# Side-chain changes in a nanobody against a ParB/Sulfiredoxin domain-containing protein

The target is a ParB/Sulfiredoxin domain-containing protein from Clostridium sp.

Target sequence: MYKIHIINFYEENMELIKAFTPNNIFHITIKDIQPSQFFVDIDKVKAIESFIKSEEDIIIPLTKINDSFVSLDGHTRLYYAVGKGYSKVKGYLTESGDYLEGFVKEARKRKIYSPYDLKLISHEEYKVKWDKFCDDFFSERE

Starting nanobody, numbered sequentially rather than by an antibody scheme: QVQLQESGGGLVQPGGSLRLSCAASGTLADIIFIGWYRQAPGKERELVASITKAGVTNYAESVEGRFTISRDNVKNTLYLQMNSLKPEDTAMYYCRDILRDSWGQGTQVTVSS

Backbone model:
Amino acid sequence: MYKIHIINFYEENMELIKAFTPNNIFHITIKDIQPSQFFVDIDKVKAIESFIKSEEDIIIPLTKINDSFVSLDGHTRLYYAVGKGYSKVKGYLTESGDYLEGFVKEARKRKIYSPYDLKLISHEEYKVKWDKFCDDFFSERE
Amino acid sequence: QVQLQESGGGLVQPGGSLRLSCAASGTLADIIFIGWYRQAPGKERELVASITKAGVTNYAESVEGRFTISRDNVKNTLYLQMNSLKPEDTAMYYCRDILRDSWGQGTQVTVSS
């Protein structure tokens, strides 16, 4: 019986811990990851610094679209990894919702092709810009 | 604790160029996220440009294509090359170690005919 692997406790919400067996986790080159988001909140980068001791602490939920790995979450961790000069992180494959291809299309339209392209912005800007994008995106799907 | 000191500000005509310098008292190469902020009269400080330890840059939309951030870890100095300056670039410019929330004292840039 495989243990439930704990998916980065600090990134997945402190209220819920889910562990998964390590044999589903693999190393991936950061530049080969297509983000599904565009902005990184500067305050979140500050907050995770104390929790990340090495690249082994960074585990990203991924899915495949065609032959590309897409990050579903963990964009703050990816941005931090880029800043530290790490070249690889850990990831695992998981299912995504039907919104994901739309998010990836928007990321690519904004020229976000890898975590190196993520945009660091203030907390106040993040709330406004992310809320606006989500409102616009989902209002067209009513 | 890193101490930061800006220099290179001054008065320049629209369309002109300036290069700002930020000297670090500690080891600049160890700073993961460092950047330039500016504050115009009556406005809040805003991020202008940042650069990571790995050399990845980030720019505000208002300056992209005109400003270039760079770091020289040998001289322990952060730079901001400002080209095609406009009156709206007039502000006090600050260097910041973003994760440590350490600021320099600022250098004034005034773009006026």
């Amino acid at each position: 019986m495989y243990k439930i692997h704990i998916i980065n406790f600090y990134e997945e919400n402190m209220e819920l811990i889910k562990a998964f067996t390590p044999n589903n986790i693999f190393h991936i080159t950061i530049k080969d990851i297509q983000p599904s988001q565009f902005f990184v909140d500067i305050d979140k980068v500050k907050a995770i610094e104390s929790f990340i001791k090495s690249e082994e602490d960074i585990i990203i939920p991924l899915t495949k679209i065609n032959d590309s790995f897409v990050s579903l979450d963990g964009h703050t961790r990816l941005y931090y990894a880029v800043g530290k000069g790490y070249s690889k992180v850990k990831g695992y494959l998981t299912e995504s919702g039907d919104y994901l291809e739309g998010f990836v299309k928007e990321a690519r339209k904004r020229k976000i092709y890898s975590p190196y392209d993520l945009k660091l912005i203030s907390h106040e800007e993040y709330k406004v810009k992310w809320d606006k994008f989500c409102d616009d995106f989902f209002s067209e799907r009513e | 604790q890193v101490q930061l000191q800006e220099s290179g500000g001054g008065l320049v005509q629209p369309g002109g160029s300036l290069r700002l310098s930020c000297a670090a008292s500690g080891t600049l190469a160890d700073i993961i996220f460092i950047g330039w902020y500016r504050q115009a009269p009556g406005k809040e400080r805003e991020l202008v440009a940042s650069i990571t330890k790995a050399g990845v840059t980030n720019y505000a939309e208002s300056v992209e294509g005109r400003f270039t951030i760079s770091r020289d870890n040998v001289k322990n100095t952060l730079y901001l090359q400002m080209n095609s300056l406009k009156p709206e670039d007039t502000a006090m410019y600050y260097c910041r170690d973003i994760l440590r929330d350490s600021w320099g004292q600022g250098t004034q840039v005034t773009v006026s005919s």

All structures and binding effects described here come from computed models of the complex, not from measurement.

## 1. p.Leu99Phe

The CDR3 change p.Leu99Phe is computed to be unfavorable against the starting design, which remains the incumbent. Leucine rests on target Val45 and Lys46, while phenylalanine also reaches Glu49 and Tyr80. Binder Glu44, however, now approaches target Glu124, and this repulsion or the ring's bulk may outweigh the added contact.

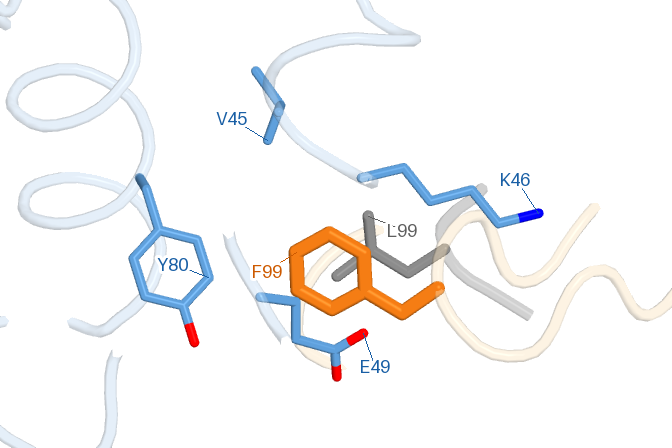
The p.Leu99Phe change beside target Val45, Lys46, Glu49 and Tyr80, with the old side chain gray, the new one orange and target residues blue. Here and below, any dashes link polar atoms that lie close in one sampled model; the description keeps to bonds found in a majority of the models.

## 2. p.Ser50Asp

With p.Ser50Asp in CDR2, predicted binding is weaker. Serine grazes target Leu120, whereas aspartate finds no lasting partner. Binder Ile32 gains target Tyr80, but binder Val56 leaves target Val82 and binder Lys53 nears the like-charged target Lys84. A carboxylate may be poorly suited to these nonpolar surroundings.

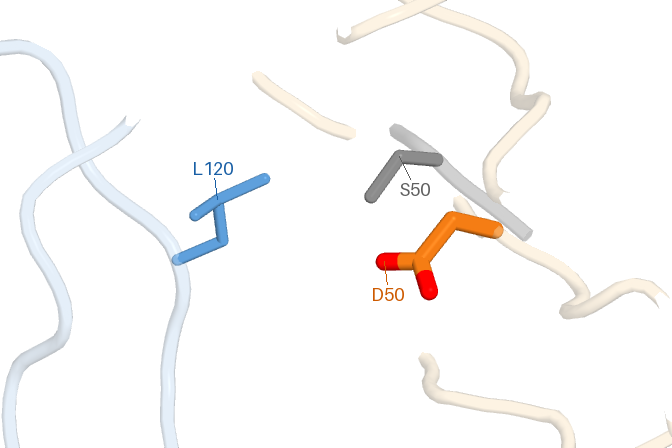
The p.Ser50Asp change beside target Leu120.

## 3. p.Arg96Ser

The modelled interaction gets stronger with p.Arg96Ser in CDR3, and this variant becomes the incumbent. Arginine holds a positive charge near target Lys46, while serine makes no persistent contact. Binder Asp101 now forms a salt bridge with that lysine, and binder Ile32 reaches target Tyr80. The gain plausibly comes from exchanging repulsion for attraction.

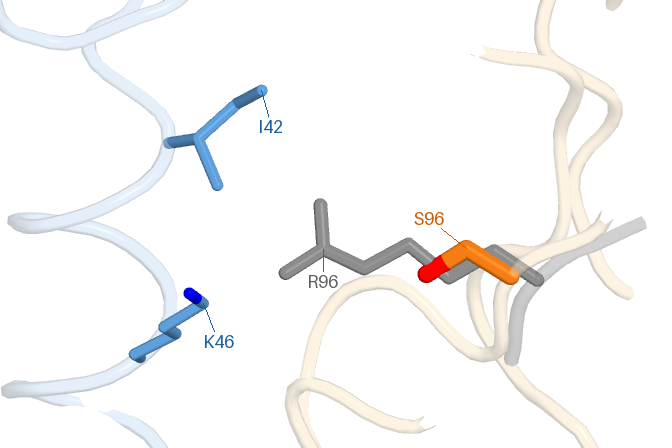
The p.Arg96Ser change with target Ile42 and Lys46.

## 4. p.Lys53Leu

In CDR2, p.Lys53Leu weakens predicted binding relative to the new incumbent. Lysine and leucine both only brush target Gly83, so the contacts do not explain the loss.

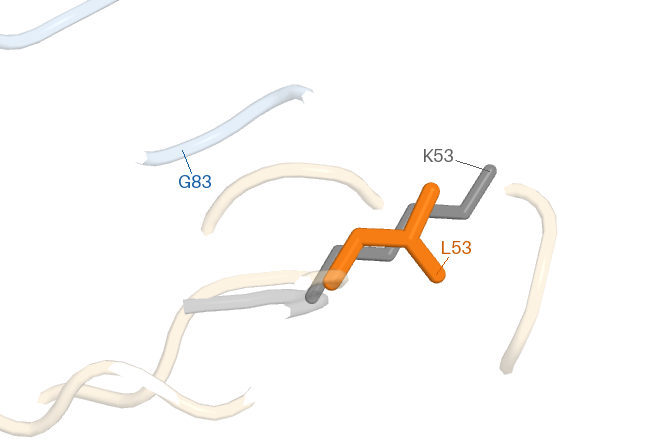
The p.Lys53Leu change beside target Gly83.

## 5. p.Ser50Gly

The CDR2 variant p.Ser50Gly is computed to be unfavorable. Removing the side chain removes its faint contact with target Leu120. Since aspartate also loses this contact, serine may supply a useful fit there or help to hold the shape of CDR2.

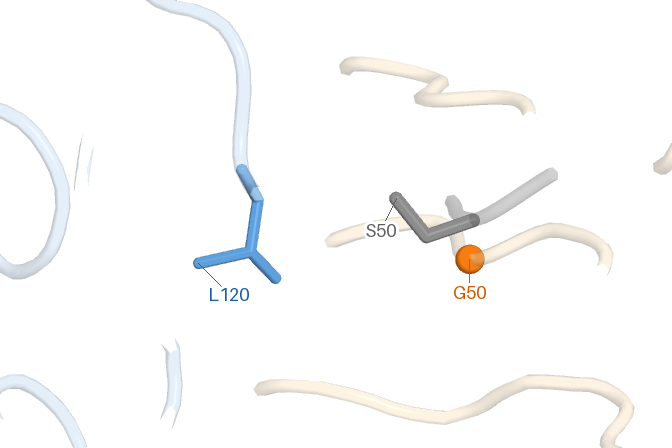
The p.Ser50Gly change with target Leu120.

## 6. p.Asp101Trp

Predicted binding is much weaker with p.Asp101Trp in CDR3. Aspartate pairs with target Lys46 in a salt bridge that a bulky, neutral indole cannot form. The variant cannot be placed reliably on the target, so losing this bridge is a likely but unconfirmed cause.

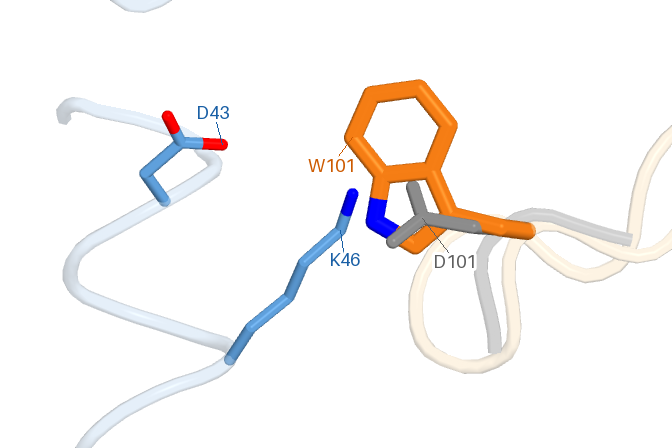
The p.Asp101Trp change with target Asp43 and Lys46.

## 7. p.Ile32Trp

The CDR1 change p.Ile32Trp makes the modelled interaction far weaker. Isoleucine lies against target Tyr80, Gly83 and Lys84 at the end of a helix. With tryptophan, no dependable binding arrangement emerges, possibly because the ring is too large for this site.

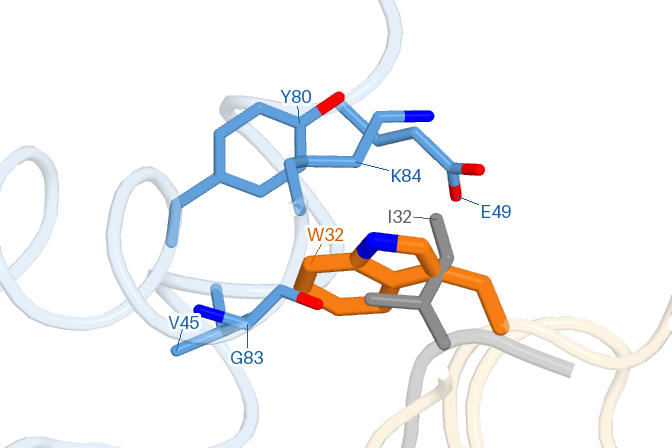
The p.Ile32Trp change with target Val45, Glu49, Tyr80, Gly83 and Lys84.

## 8. p.Asn58Phe

In CDR2, p.Asn58Phe is computed to be strongly unfavorable. In the incumbent, asparagine hydrogen-bonds to the backbone of target Leu118 and leans on Lys119. Phenylalanine cannot make that bond, which may explain the loss, although the variant's position on the target is uncertain.

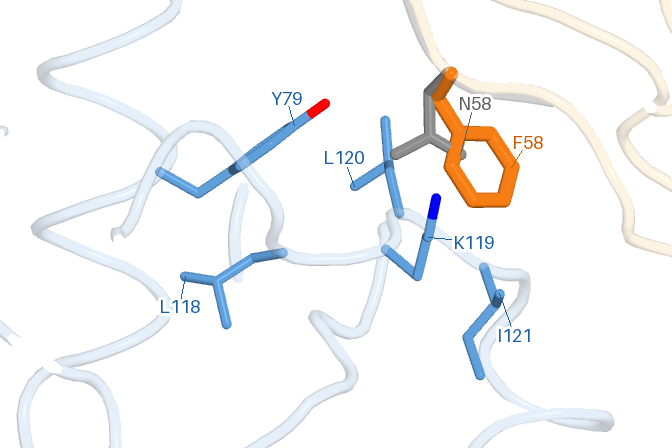
The p.Asn58Phe variant laid onto the incumbent's pose, with target Tyr79, Leu118, Lys119, Leu120 and Ile121.

## 9. p.Ile98Val

With p.Ile98Val in CDR3, the modelled interaction gets weaker. Both side chains contact target Ile42. Valine is shorter by one carbon and probably covers this hydrophobic partner less fully.

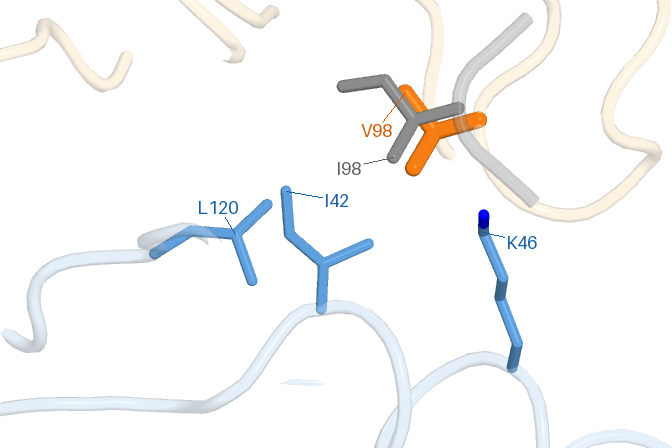
The p.Ile98Val change with target Ile42, Lys46 and Leu120.

## 10. p.Ala54Ser

Predicted binding is much stronger with p.Ala54Ser in CDR2, which joins p.Arg96Ser in the incumbent. Alanine only skims target Val82, Gly83 and Gly85. Serine hydrogen-bonds to the backbone of Val82, and its own backbone bonds to that of Gly83. A helix end typically leaves carbonyls unpaired, and the small hydroxyl appears well placed to satisfy one.

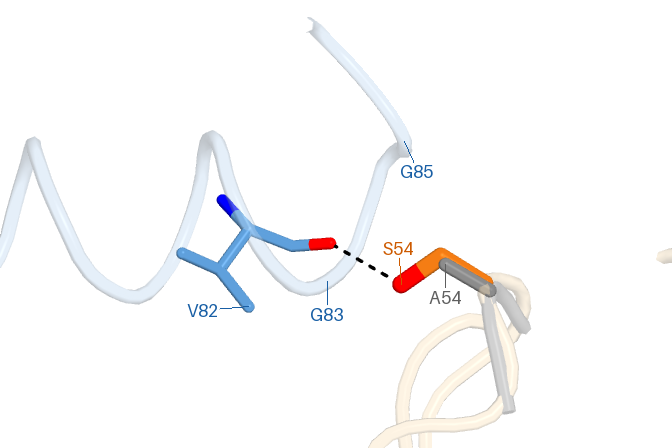
The p.Ala54Ser change beside target Val82, Gly83 and Gly85.

## 11. p.Thr52Ile

The CDR2 change p.Thr52Ile is computed to be highly unfavorable. Threonine sits on target Gly83, and isoleucine extends to Tyr79 and Val82 as well. Neighboring binder residues pay for this: Phe33 loses contact with target Gly83, Ser54 loses its backbone bond to it, and Val56 leaves target Val82. The larger side chain seems to wedge them away from the helix.

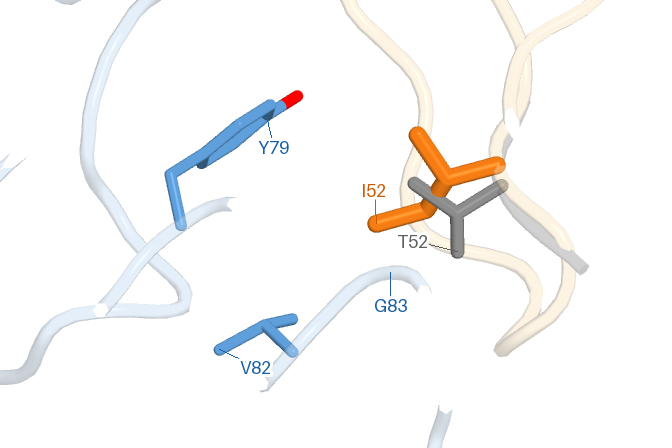
The p.Thr52Ile change with target Tyr79, Val82 and Gly83.

## 12. p.Ser54Arg

The modelled interaction gets weaker with p.Ser54Arg in CDR2. Arginine lies against target Gly85 but gives up the hydrogen bonds to Val82 and Gly83, which is probably the main cost. Binder Phe33 also loses target Val45, and binder Glu44 approaches the like-charged target Glu124.

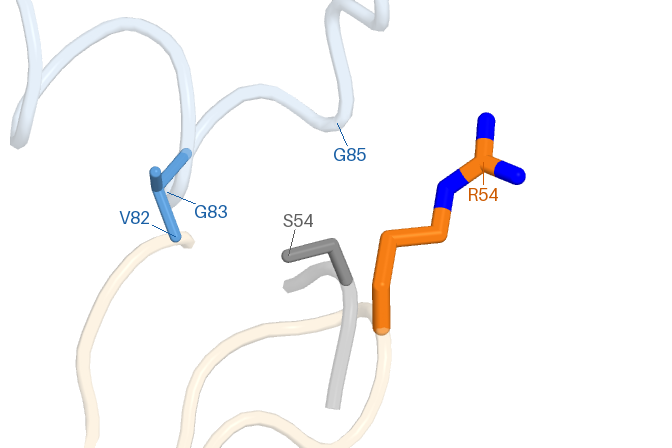
The p.Ser54Arg change beside target Val82, Gly83 and Gly85.

## 13. p.Lys53Ser

For p.Lys53Ser in CDR2, predicted binding is weaker. Serine turns lysine's marginal contact with target Gly83 into a hydrogen bond to its backbone, but binder Ser54 loses its own bond there. This trade may be a poor one. Because leucine is also unfavorable, lysine may contribute something the contacts do not reveal.

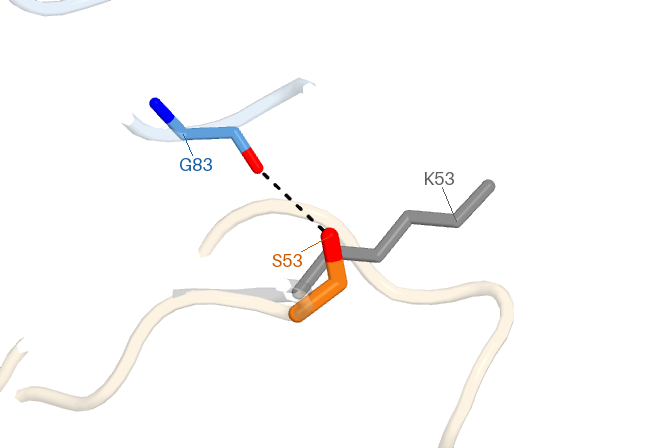
The p.Lys53Ser change beside target Gly83.

## 14. p.Ile32Gln

In CDR1, p.Ile32Gln is computed to be very unfavorable. Isoleucine fits against target Tyr80, Gly83 and Lys84, whereas the glutamine variant yields no trustworthy placement. Together with the tryptophan result, this suggests that the site needs both nonpolar character and moderate size.

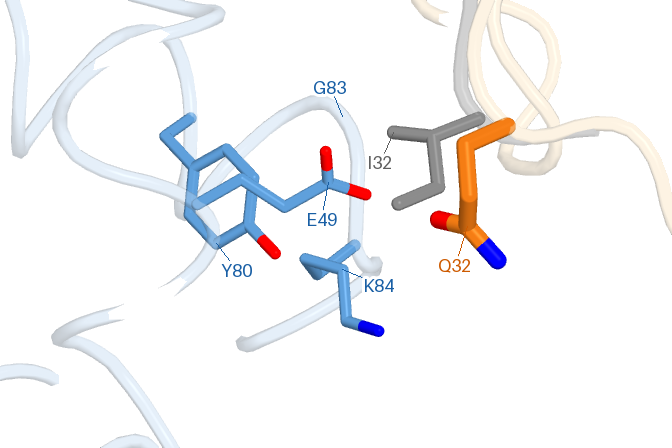
The p.Ile32Gln change with target Glu49, Tyr80, Gly83 and Lys84.

## 15. p.Phe33Leu

The CDR1 change p.Phe33Leu weakens the modelled interaction. Phenylalanine spans target Val45, Tyr79, Tyr80, Gly83 and Leu120, of which leucine keeps only Leu120. Binder Lys53 gains a backbone bond to target Gly83, but binder Ile32 loses that glycine, and binder Asn58 loses hydrogen bonds to target Tyr79 and Leu118. The ring likely fills a central space and keeps its neighbors seated.

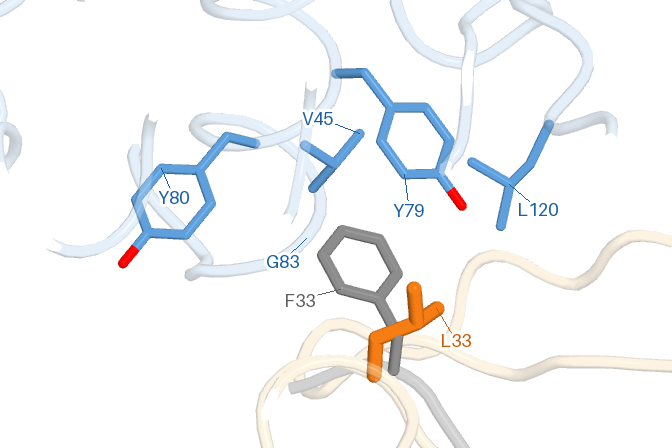
The p.Phe33Leu change with target Val45, Tyr79, Tyr80, Gly83 and Leu120.

## Final design and target preferences

The best design is p.Ala54Ser + p.Arg96Ser. Its predicted binding is much stronger than that of the starting nanobody, and its interface is modelled with moderate confidence.

Final sequence: QVQLQESGGGLVQPGGSLRLSCAASGTLADIIFIGWYRQAPGKERELVASITKSGVTNYAESVEGRFTISRDNVKNTLYLQMNSLKPEDTAMYYCSDILRDSWGQGTQVTVSS

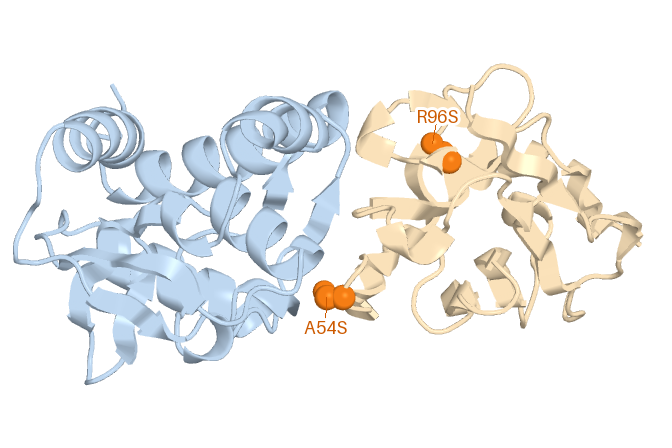
The final complex, with the target pale blue, the binder pale orange and the changed side chains, Ser54 and Ser96, as orange spheres.

Around target Tyr79 to Lys84, the predictions favor a close fit from the binder: a medium aliphatic side chain at 32, an aromatic ring at 33, compact threonine at 52 and a small hydrogen-bond donor at 54. Toward target Ile42 and Lys46, they favor isoleucine at binder position 98, an acid at 101 and a small neutral residue at 96. Polar binder Asn58 suits target Tyr79 and the Leu118 backbone. Binder Val56 and Leu99 add nonpolar contact, and framework Glu64 forms a salt bridge with target Lys119, though positions 56 and 64 are untested.

The predictions disfavor positive charge near target Lys46, extra bulk at binder positions 32, 52, 58 and 99, and smaller side chains at 33 and 98. They also favor keeping binder Ser50 and Lys53, even though both make only marginal contact.